# Designing a nanobody against a putative restriction endonuclease domain-containing protein

The target is a putative restriction endonuclease domain-containing protein from Streptomycetaceae.

Target sequence: MTIMSVAETRIDDHEGPWTVEDVLALPEHPARARFEVVDGVLMMSPAPSLAHQTVAYELHKQLEDSLERSGAPFVAAETVNVRTESRLFIPDIAVMDHSAVEWDTLIVPLEAMVLLVEIVSPRNQSMDRILKPALYAQAKVPAYWRVELQPDLHVVAHELATDTYREVATITGKQAVEVAGEFTVDLDVPALRGRLARGGRP

Starting nanobody, numbered sequentially rather than by an antibody scheme: QVQLQESGGGLVQAGGSLRLSCTTSGFTNSNYALSWFRQAPGEEREFVGRILAKSGYTRYADSVKGRFTISRDNAKNTFYLQMNSLKTEDTAVYYCAANNFVGFRKYWGQGTQVTVSS

Folding the sequences together gives this model.
């Protein structure tokens, strides 16, 4: 006899295509798996590692510091629900038009995004490298960054070219990176390890 | 009910200019994105550009960047696509579309033909 969480039971009992509303109504998974939906198909991702979470937090800080300095009308957030009519994503970091959000906003439209960031995990490599960037490009999100944790920490920056993303830079050190002609990020890749770097320094 | 209607299409010589209009009705606020798409015969619909109604933030396809501009006339509930330096490959049916940020529904106009002659 298999013991299942409430979320797993609801998933097993579900009939027909998944809507965004169906996924948003799912109870919290006890292992904190994340639920996304693409055109009726439920996607489940495991909780991120400590390294993943640390890099996300540190990158979020660098993005916000850069946005504040420039005065650009965008805001960064971690793990926010981003949706269209039939799709729901939880990108690791979203940079979005400030006018599309308010204090009590729970769900943000994909069309308001300027940059989406995915930090590649061992279990979701195809999703982060292939599926999500293809879907984000279809939605005309201007920029997409992929963060690779292995073998060495680096950031691959992409910009939208017609229907696909074009790689515009691979960053391993300190570098100013322009995002879609809208703002500049003072990116420090070694610093993304935060306090997990031995001795508190990369 | 949200409705979109394009107008302003026609025949124009290469190198010329044309302005398309998208008249909107049924929106209760500015929480939506308005996009222009185009479709040439036998081809898939191609993204041209988008404006966020509230902020005015715009973005464009590489193929039209620098030549096309999206704007809004706040008083007339109308969005414009100004097309300059037109090329024969710009020949298509042009559509406006809106994504409502409250209900997350997508709405489409009927389309307007643009023909660029050499």
């Amino acid at each position: 006899m298999t013991i299942m969480s409430v979320a797993e039971t609801r998933i097993d009992d579900h009939e027909g295509p998944w809507t965004v509303e169906d996924v948003l109504a799912l109870p919290e998974h006890p292992a904190r798996a994340r639920f996304e939906v693409v055109d009726g198909v439920l996607m489940m991702s495991p909780a991120p590692s400590l390294a993943h979470q640390t890099v996300a937090y540190e990158l979020h800080k660098q993005l916000e510091d850069s946005l504040e300095r420039s005065g650009a009308p965008f805001v960064a957030a971690e793990t926010v629900n981003v949706r269209t009519e039939s799709r729901l994503f939880i990108p690791d970091i979203a940079v979005m038009d400030h006018s599309a959000v308010e204090w009590d906003t729970l769900i943000v439209p994909l069309e308001a995004m300027v940059l989406l960031v995915e930090i590649v995990s061992p279990r979701n490599q195809s999703m982060d490298r292939i599926l999500k960037p293809a879907l984000y490009a279809q939605a005309k999100v201007p920029a997409y960054w992929r963060v690779e944790l292995q073998p060495d920490l680096h950031v691959v920056a992409h910009e939208l070219a017609t229907d696909t993303y074009r790689e515009v830079a691979t960053i391993t050190g300190k570098q100013a990176v322009e995002v879609a002609g809208e703002f500049t990020v003072d990116l420090d890749v070694p610093a993304l390890r935060g306090r997990l770097a031995r001795g508190g320094r990369p | 009910q949200v409705q979109l209607q394009e107008s302003g299409g026609g025949l124009v010589q290469a190198g010329g200019s044309l302005r398309l209009s998208c008249t909107t009705s049924g929106f209760t606020n500015s929480n939506y994105a308005l996009s222009w798409f185009r479709q040439a015969p036998g081809e898939e619909r191609e993204f041209v550009g988008r404006i966020l109604a509230k902020s005015g933030y715009t973005r464009y396809a590489d193929s039209v960047k620098g030549r096309f501009t999206i704007s809004r006339d706040n008083a007339k509930n109308t969005f414009y696509l100004q097309m300059n330096s037109l090329k024969t490959e710009d020949t298509a049916v042009y559509y406006c579309a809106a994504n409502n940020f409250v209900g997350f529904r997508k709405y489409w106009g009927q389309g307007t033909q643009v023909t660029v002659s050499s």

All structures and binding effects described here are predicted by computation, not measured.

1. What does the swap Lys54Gly do to the starting nanobody, our first parent sequence? Lys54, in the binder's CDR2 loop, rests against target Ser99. Prediction: The variant is strongly disfavored by the calculation and dropped. It has no reliable placement on the target, perhaps because glycine removes a contact and loosens the loop.

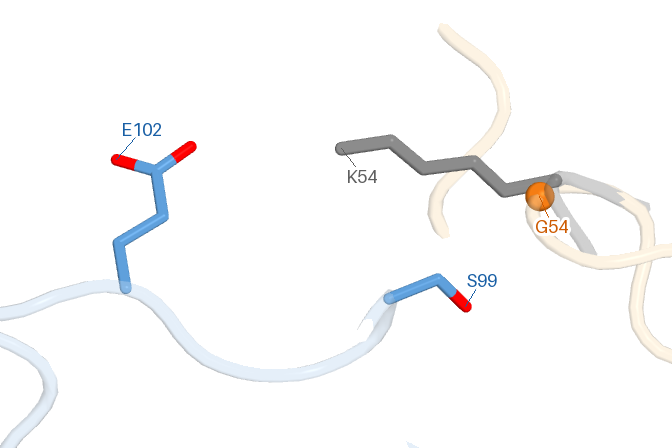
Lys54Gly beside target Ser99 and Glu102, with the old side chain gray, the new residue orange and target residues blue. The close-ups each come from a single predicted structure, whose polar contacts are dashed; the text counts only contacts that most of the models share.

2. How do Ser55Thr, Tyr57Ala, Thr58Arg and Arg59Lys fare together in CDR2? Ser55 hydrogen-bonds to target Asp97. Tyr57 lies against target Phe74 and hydrogen-bonds to Glu182, which binder Thr58 grazes. Arg59 meets target Pro142 and hydrogen-bonds to the backbone of Glu111, Met113 and Lys140. Prediction: The variant is predicted to bind far more weakly, so the parent sequence stays. No dependable complex emerges. Losing the aromatic ring and arginine's branched hydrogen-bonding group are both plausible causes.

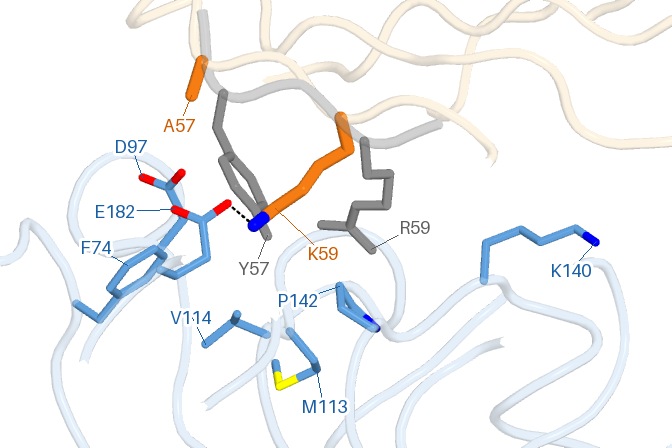
Arg59Lys and Tyr57Ala near target Phe74, Met113, Lys140, Pro142 and Glu182.

3. What follows from Lys54Asp and Arg59Tyr, with Arg105Val in CDR3? The old residues respectively touch target Ser99, bond to the target backbone and brush target Glu85. Prediction: These swaps are expected to reduce affinity sharply and are discarded. The binding geometry is uncertain. Each removes a positive charge, which probably suits this acidic site poorly.

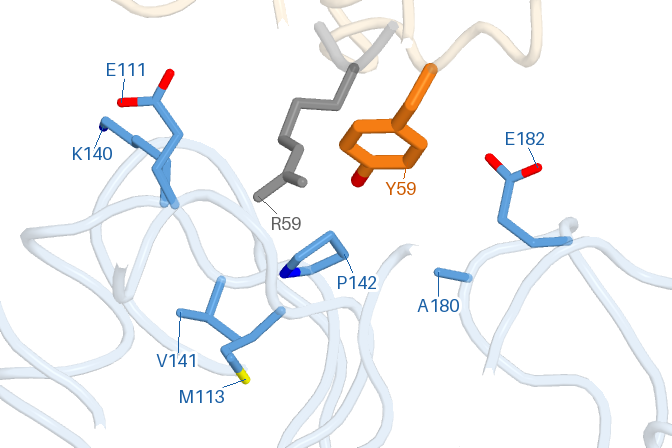
Arg59Tyr among target Glu111, Met113, Lys140 and Pro142.

4. What does Tyr57Asn do alone? The binder's tyrosine contacts Phe74 and Glu182 on target strands, hydrogen-bonding to the latter. Prediction: The swap is predicted to weaken binding greatly and is not kept. New contacts cannot be assigned. Asparagine can form hydrogen bonds, but likely lacks the reach and broad ring needed here.

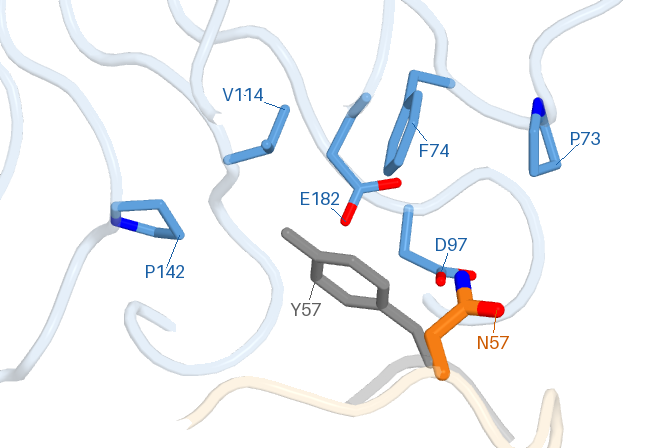
Tyr57Asn, overlaid on the parent's pose, near target Phe74, Val114 and Glu182.

5. How does the binder respond to Arg50Val, Arg59Asn and Phe101Ile? In CDR2, Arg50 touches target Glu111 and bonds to the Ala139 backbone, while Arg59 makes its own backbone bonds. In CDR3, Phe101 covers target Pro109 and Glu111. Prediction: The calculation strongly disfavors this variant, and the parent sequence stands. No convincing arrangement appears, possibly because the smaller side chains fall short of their partners.

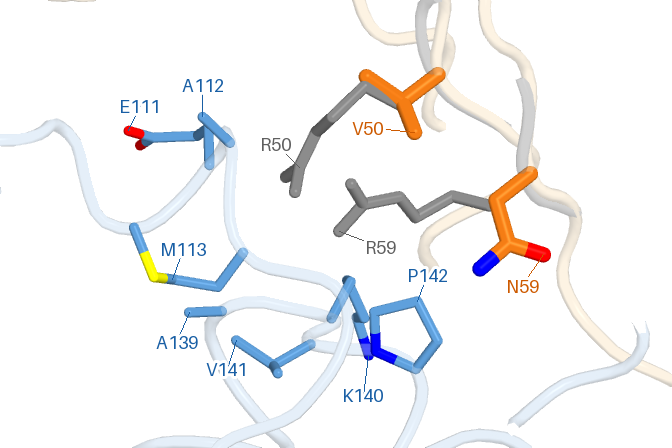
Arg59Asn and Arg50Val, overlaid on the parent's pose, near target Glu111, Ala139 and Lys140.

6. What about Leu52Phe, Lys54Gly, Asn99Ala and Asn100Asp? In CDR2, Leu52 sits against target Asp97 and Ala112, and Lys54 against target Ser99. In CDR3, Asn99 hydrogen-bonds to target Glu111, while Asn100 has no lasting partner. Prediction: Affinity is expected to fall steeply, and the set is dropped. Its placement is unresolved. Lys54Gly was damaging alone and could account for this, so the other swaps cannot be judged.

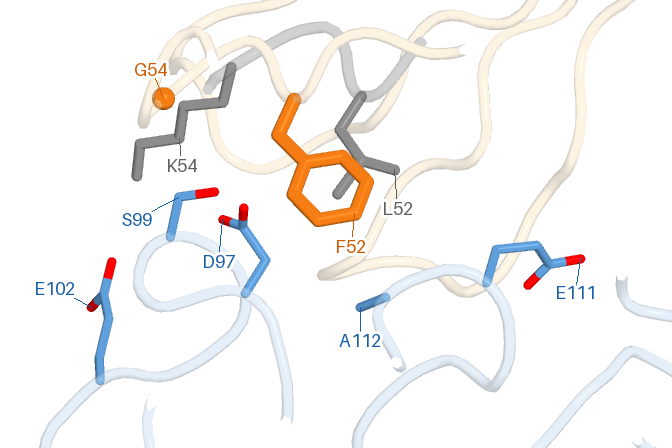
Leu52Phe and Lys54Gly near target Asp97, Ser99 and Ala112.

7. What happens with Arg50Lys, Lys54Thr, Arg59Phe and Phe104His? Both arginines bond to the target backbone, Lys54 touches target Ser99, and CDR3's Phe104 leans on target Arg83 and Pro109. Prediction: This variant is predicted to bind much more weakly and is set aside. There is no trustworthy complex to inspect, but disturbing polar and nonpolar contacts across both loops may be too much.

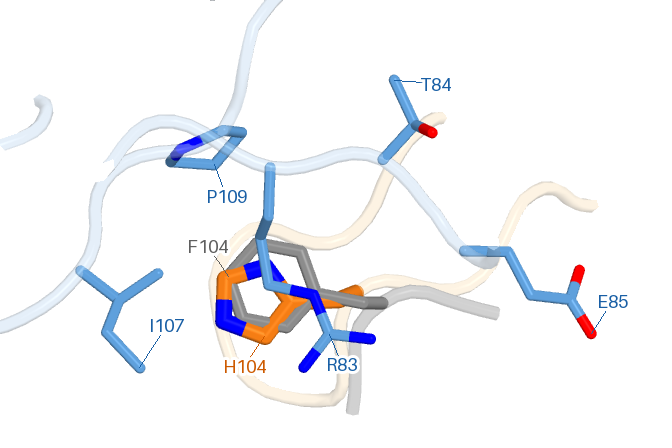
Phe104His near target Arg83, Glu85 and Pro109.

8. Does Arg105Lys make a difference? Binder Arg105 only skims target Glu85. Prediction: Predicted binding is essentially unchanged, and the parent sequence is retained. The lysine finds no persistent contact, suggesting that this peripheral position accepts either positive side chain.

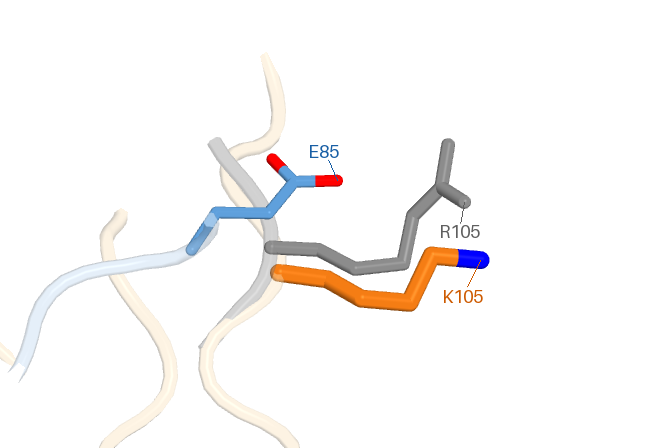
Arg105Lys beside target Glu85.

9. What is the effect of Asn99Tyr? The binder's asparagine lies against target Glu111 and hydrogen-bonds to it. Prediction: Tyrosine is heavily disfavored by the calculation and is not adopted. The binder has no clear placement, and the bulky ring may simply not fit beside that glutamate.

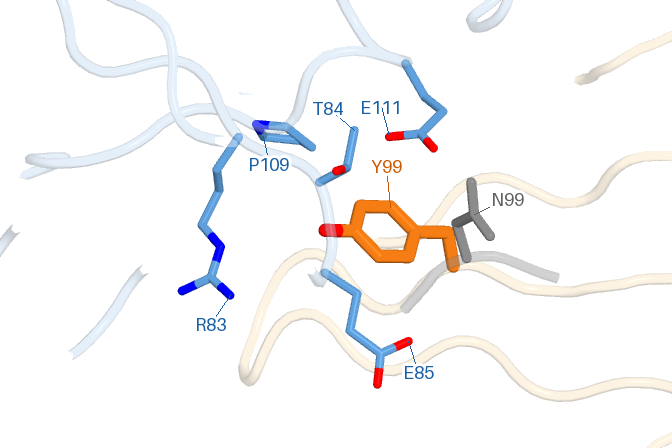
Asn99Tyr near target Arg83, Pro109 and Glu111.

10. How does Asn100Asp fare alone? Binder Asn100 makes no sustained contact with the target. Prediction: The swap is predicted to strengthen binding, and this variant becomes the parent sequence. The aspartate has no steady partner either, so contacts do not explain the gain. An effect on CDR3's shape is one possibility.

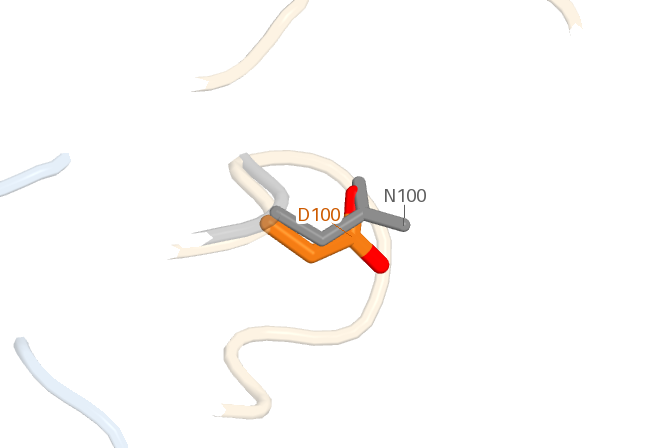
Asn100Asp, with no target residue near enough to draw.

11. What do Arg50Tyr, Ser55Lys, Arg59Tyr and Asn99Arg do to this parent sequence? Here the arginines bond to the target backbone at Ala139 and Lys140, the serine to target Asp97, and the asparagine to target Glu111. Prediction: The set is expected to reduce affinity greatly and is rejected. No reliable complex is found, plausibly because the swaps disrupt hydrogen bonds while crowding small positions.

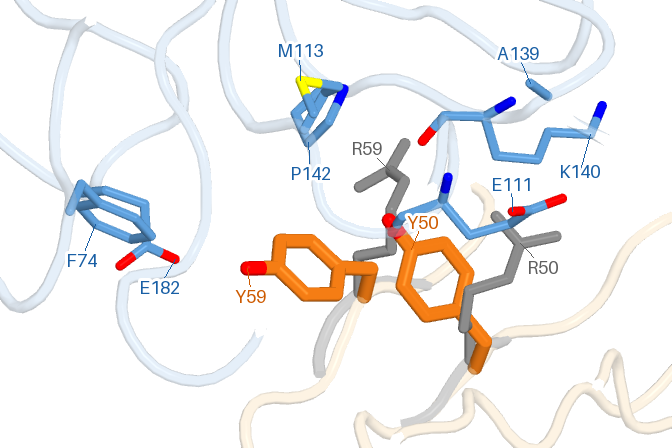
Arg59Tyr and Arg50Tyr, overlaid on the parent's pose, near target Glu111, Ala139, Lys140 and Pro142.

12. What does a charge reversal, Arg50Glu, do? The arginine lies along target Glu111 and hydrogen-bonds to the Ala139 backbone. Prediction: Much weaker binding is predicted, so arginine stays. The new contacts are uncertain, but glutamate would probably repel target Glu111 and cannot donate the same hydrogen bond.

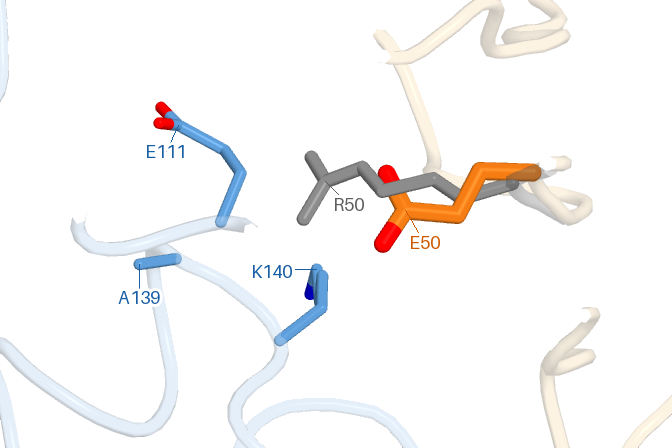
Arg50Glu, overlaid on the parent's pose, near target Glu111, Ala139 and Lys140.

13. What happens with Asn31Lys in CDR1? Binder Asn31 has no regular target partner. Prediction: The variant is strongly disfavored by the calculation and dropped. The lysine forms a salt bridge with target Glu102, while binder Leu52 loses contact with target Ala112. Reaching the new partner may shift the binder at a cost to its overall fit.

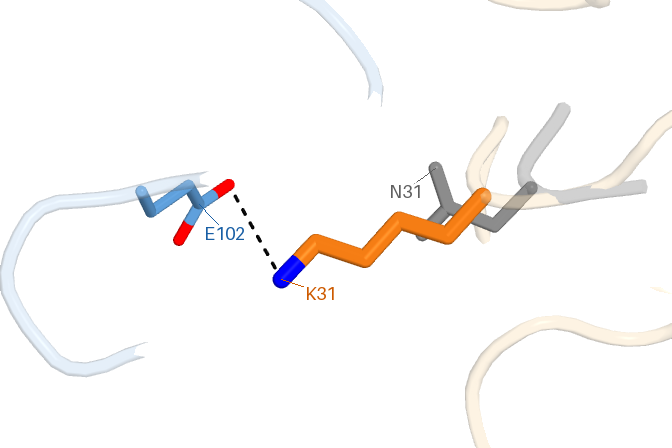
Asn31Lys beside target Glu102.

14. How does Lys54Gly fare now that the binder carries Asp100? In this parent sequence, Lys54 touches target Ser99 and also forms a salt bridge with Glu102. Prediction: The swap is predicted to weaken binding, and lysine remains. Glycine only grazes target Ser99, although binder Phe101 gains contact with target Ala112. That gain apparently cannot replace lysine's reach and charge.

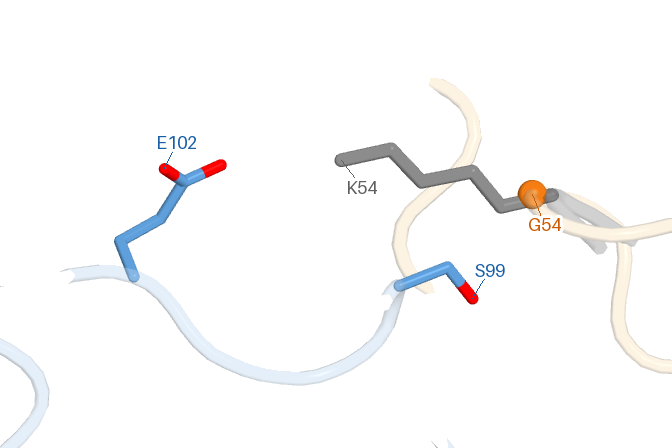
Lys54Gly near target Ser99 and Glu102.

15. What comes of Ala33Ser, Leu52Ile, Asn99Ala and Arg105Lys? CDR1's Ala33 brushes target Glu111, to which binder Asn99 hydrogen-bonds. Leu52 meets target Asp97 and Ala112, and Arg105 skims target Glu85. Prediction: This variant is predicted to bind more tightly and becomes the parent sequence. Target Glu111 now takes a hydrogen bond from binder Ser33, forms a salt bridge with Arg50 and rests against Ala99. Ile52 keeps only the contact with target Asp97, and Lys105 forms a salt bridge with target Glu85. Binder Phe101 trades target Glu111 for Ala100 and Ala112. Better pairing around Glu111 may explain the gain, though no single swap can be credited.

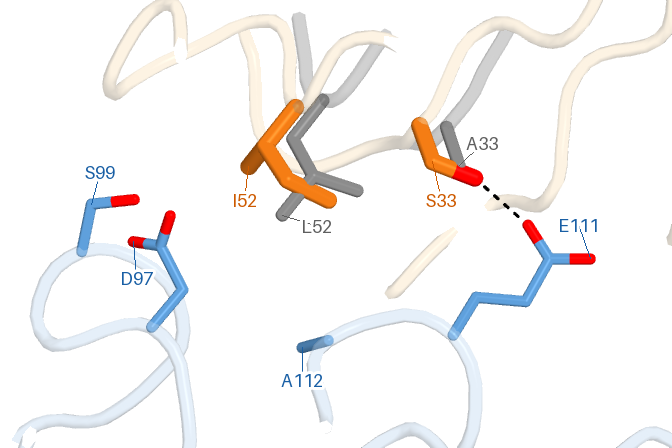
Leu52Ile and Ala33Ser near target Asp97, Glu111 and Ala112.

16. What does Asn31Lys do in this background? Binder Asn31 still lacks a steady contact. Prediction: Expected affinity is about the same, and the parent sequence stays. The salt bridge to target Glu102 returns without the earlier penalty, perhaps because the revised interface accommodates it. In neither background does it bring a predicted gain.

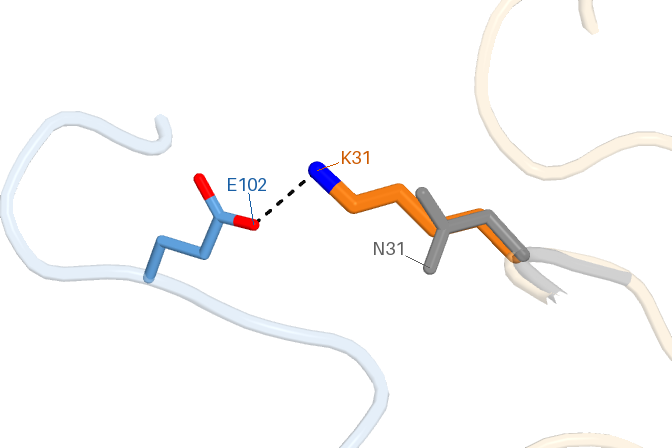
Asn31Lys with target Glu102.

17. How do Tyr32Phe, Ser55Gly and Gly103Thr fare? Ser55 hydrogen-bonds to target Asp97, while Tyr32 in CDR1 and Gly103 in CDR3 make no lasting target contacts. Prediction: The swaps are expected to enhance affinity and are carried forward. Gly55 hydrogen-bonds through its backbone to target Ser99, and binder Phe101 regains target Glu111. Binder Phe32 and Thr103 have no steady partners. Glycine may let CDR2 settle closer, but indirect effects of the other swaps could matter as much.

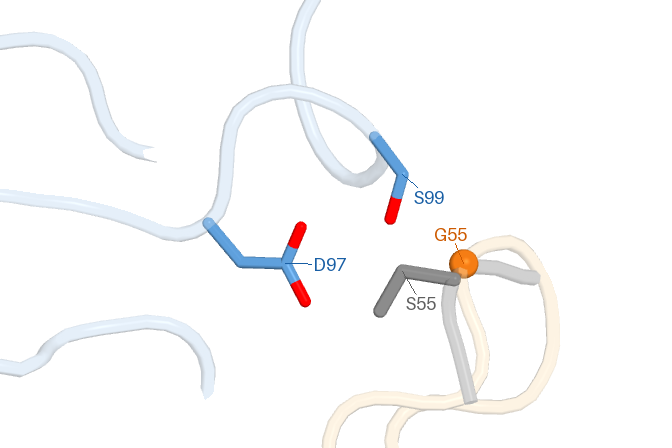
Ser55Gly near target Asp97 and Ser99.

The best design overall is variant 17, which carries Tyr32Phe, Ala33Ser, Leu52Ile, Ser55Gly, Asn99Ala, Asn100Asp, Gly103Thr and Arg105Lys. It is predicted to bind far more tightly than the starting nanobody, and its interface is modelled with confidence.

Final sequence: QVQLQESGGGLVQAGGSLRLSCTTSGFTNSNFSLSWFRQAPGEEREFVGRIIAKGGYTRYADSVKGRFTISRDNAKNTFYLQMNSLKTEDTAVYYCAAADFVTFKKYWGQGTQVTVSS

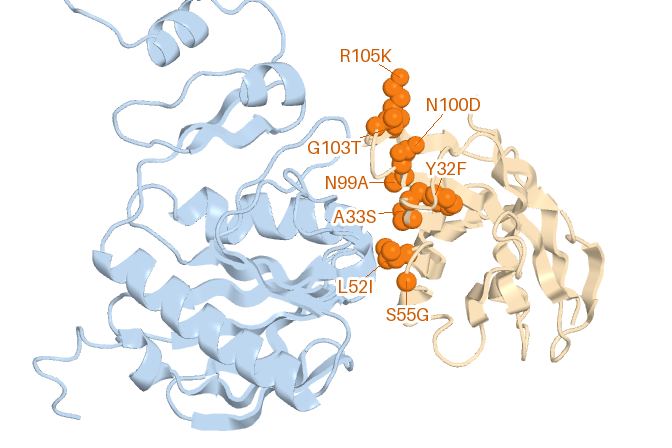
The whole final complex, with the target pale blue, the binder pale orange and side chains that differ from the start as orange spheres.

Against this largely acidic site, the predictions favor long, positive side chains and an aromatic ring in CDR2. Binder Arg50 pairs with target Glu111 and bonds to the Ala139 backbone. Binder Lys54 reaches target Ser99 and Glu102, and binder Tyr57 lies against target Phe74 and Val114 while hydrogen-bonding to Glu182. Single swaps support keeping each of these. The models also suggest keeping binder Arg59 at the backbone of target Lys140, and the binder's Phe101 and Phe104 rings around target Pro109, although these were changed only in combinations. The binder's framework Phe47 touches target Lys140, and its Lys106 pairs with target Glu111, but neither was varied.

Around these residues, the calculation favors compact side chains on the binder: Ser33 and Ala99 near target Glu111, and Gly55 by target Ser99, along with nonpolar Ile52 against target Asp97. All arrived in groups, whereas binder Asp100 is favored by itself despite having no steady contact. The predictions argue against a negative charge at binder position 50, glycine at 54, loss of the ring at 57 and a bulky ring at 99. They also show, at binder position 31, that an added salt bridge need not improve computed binding.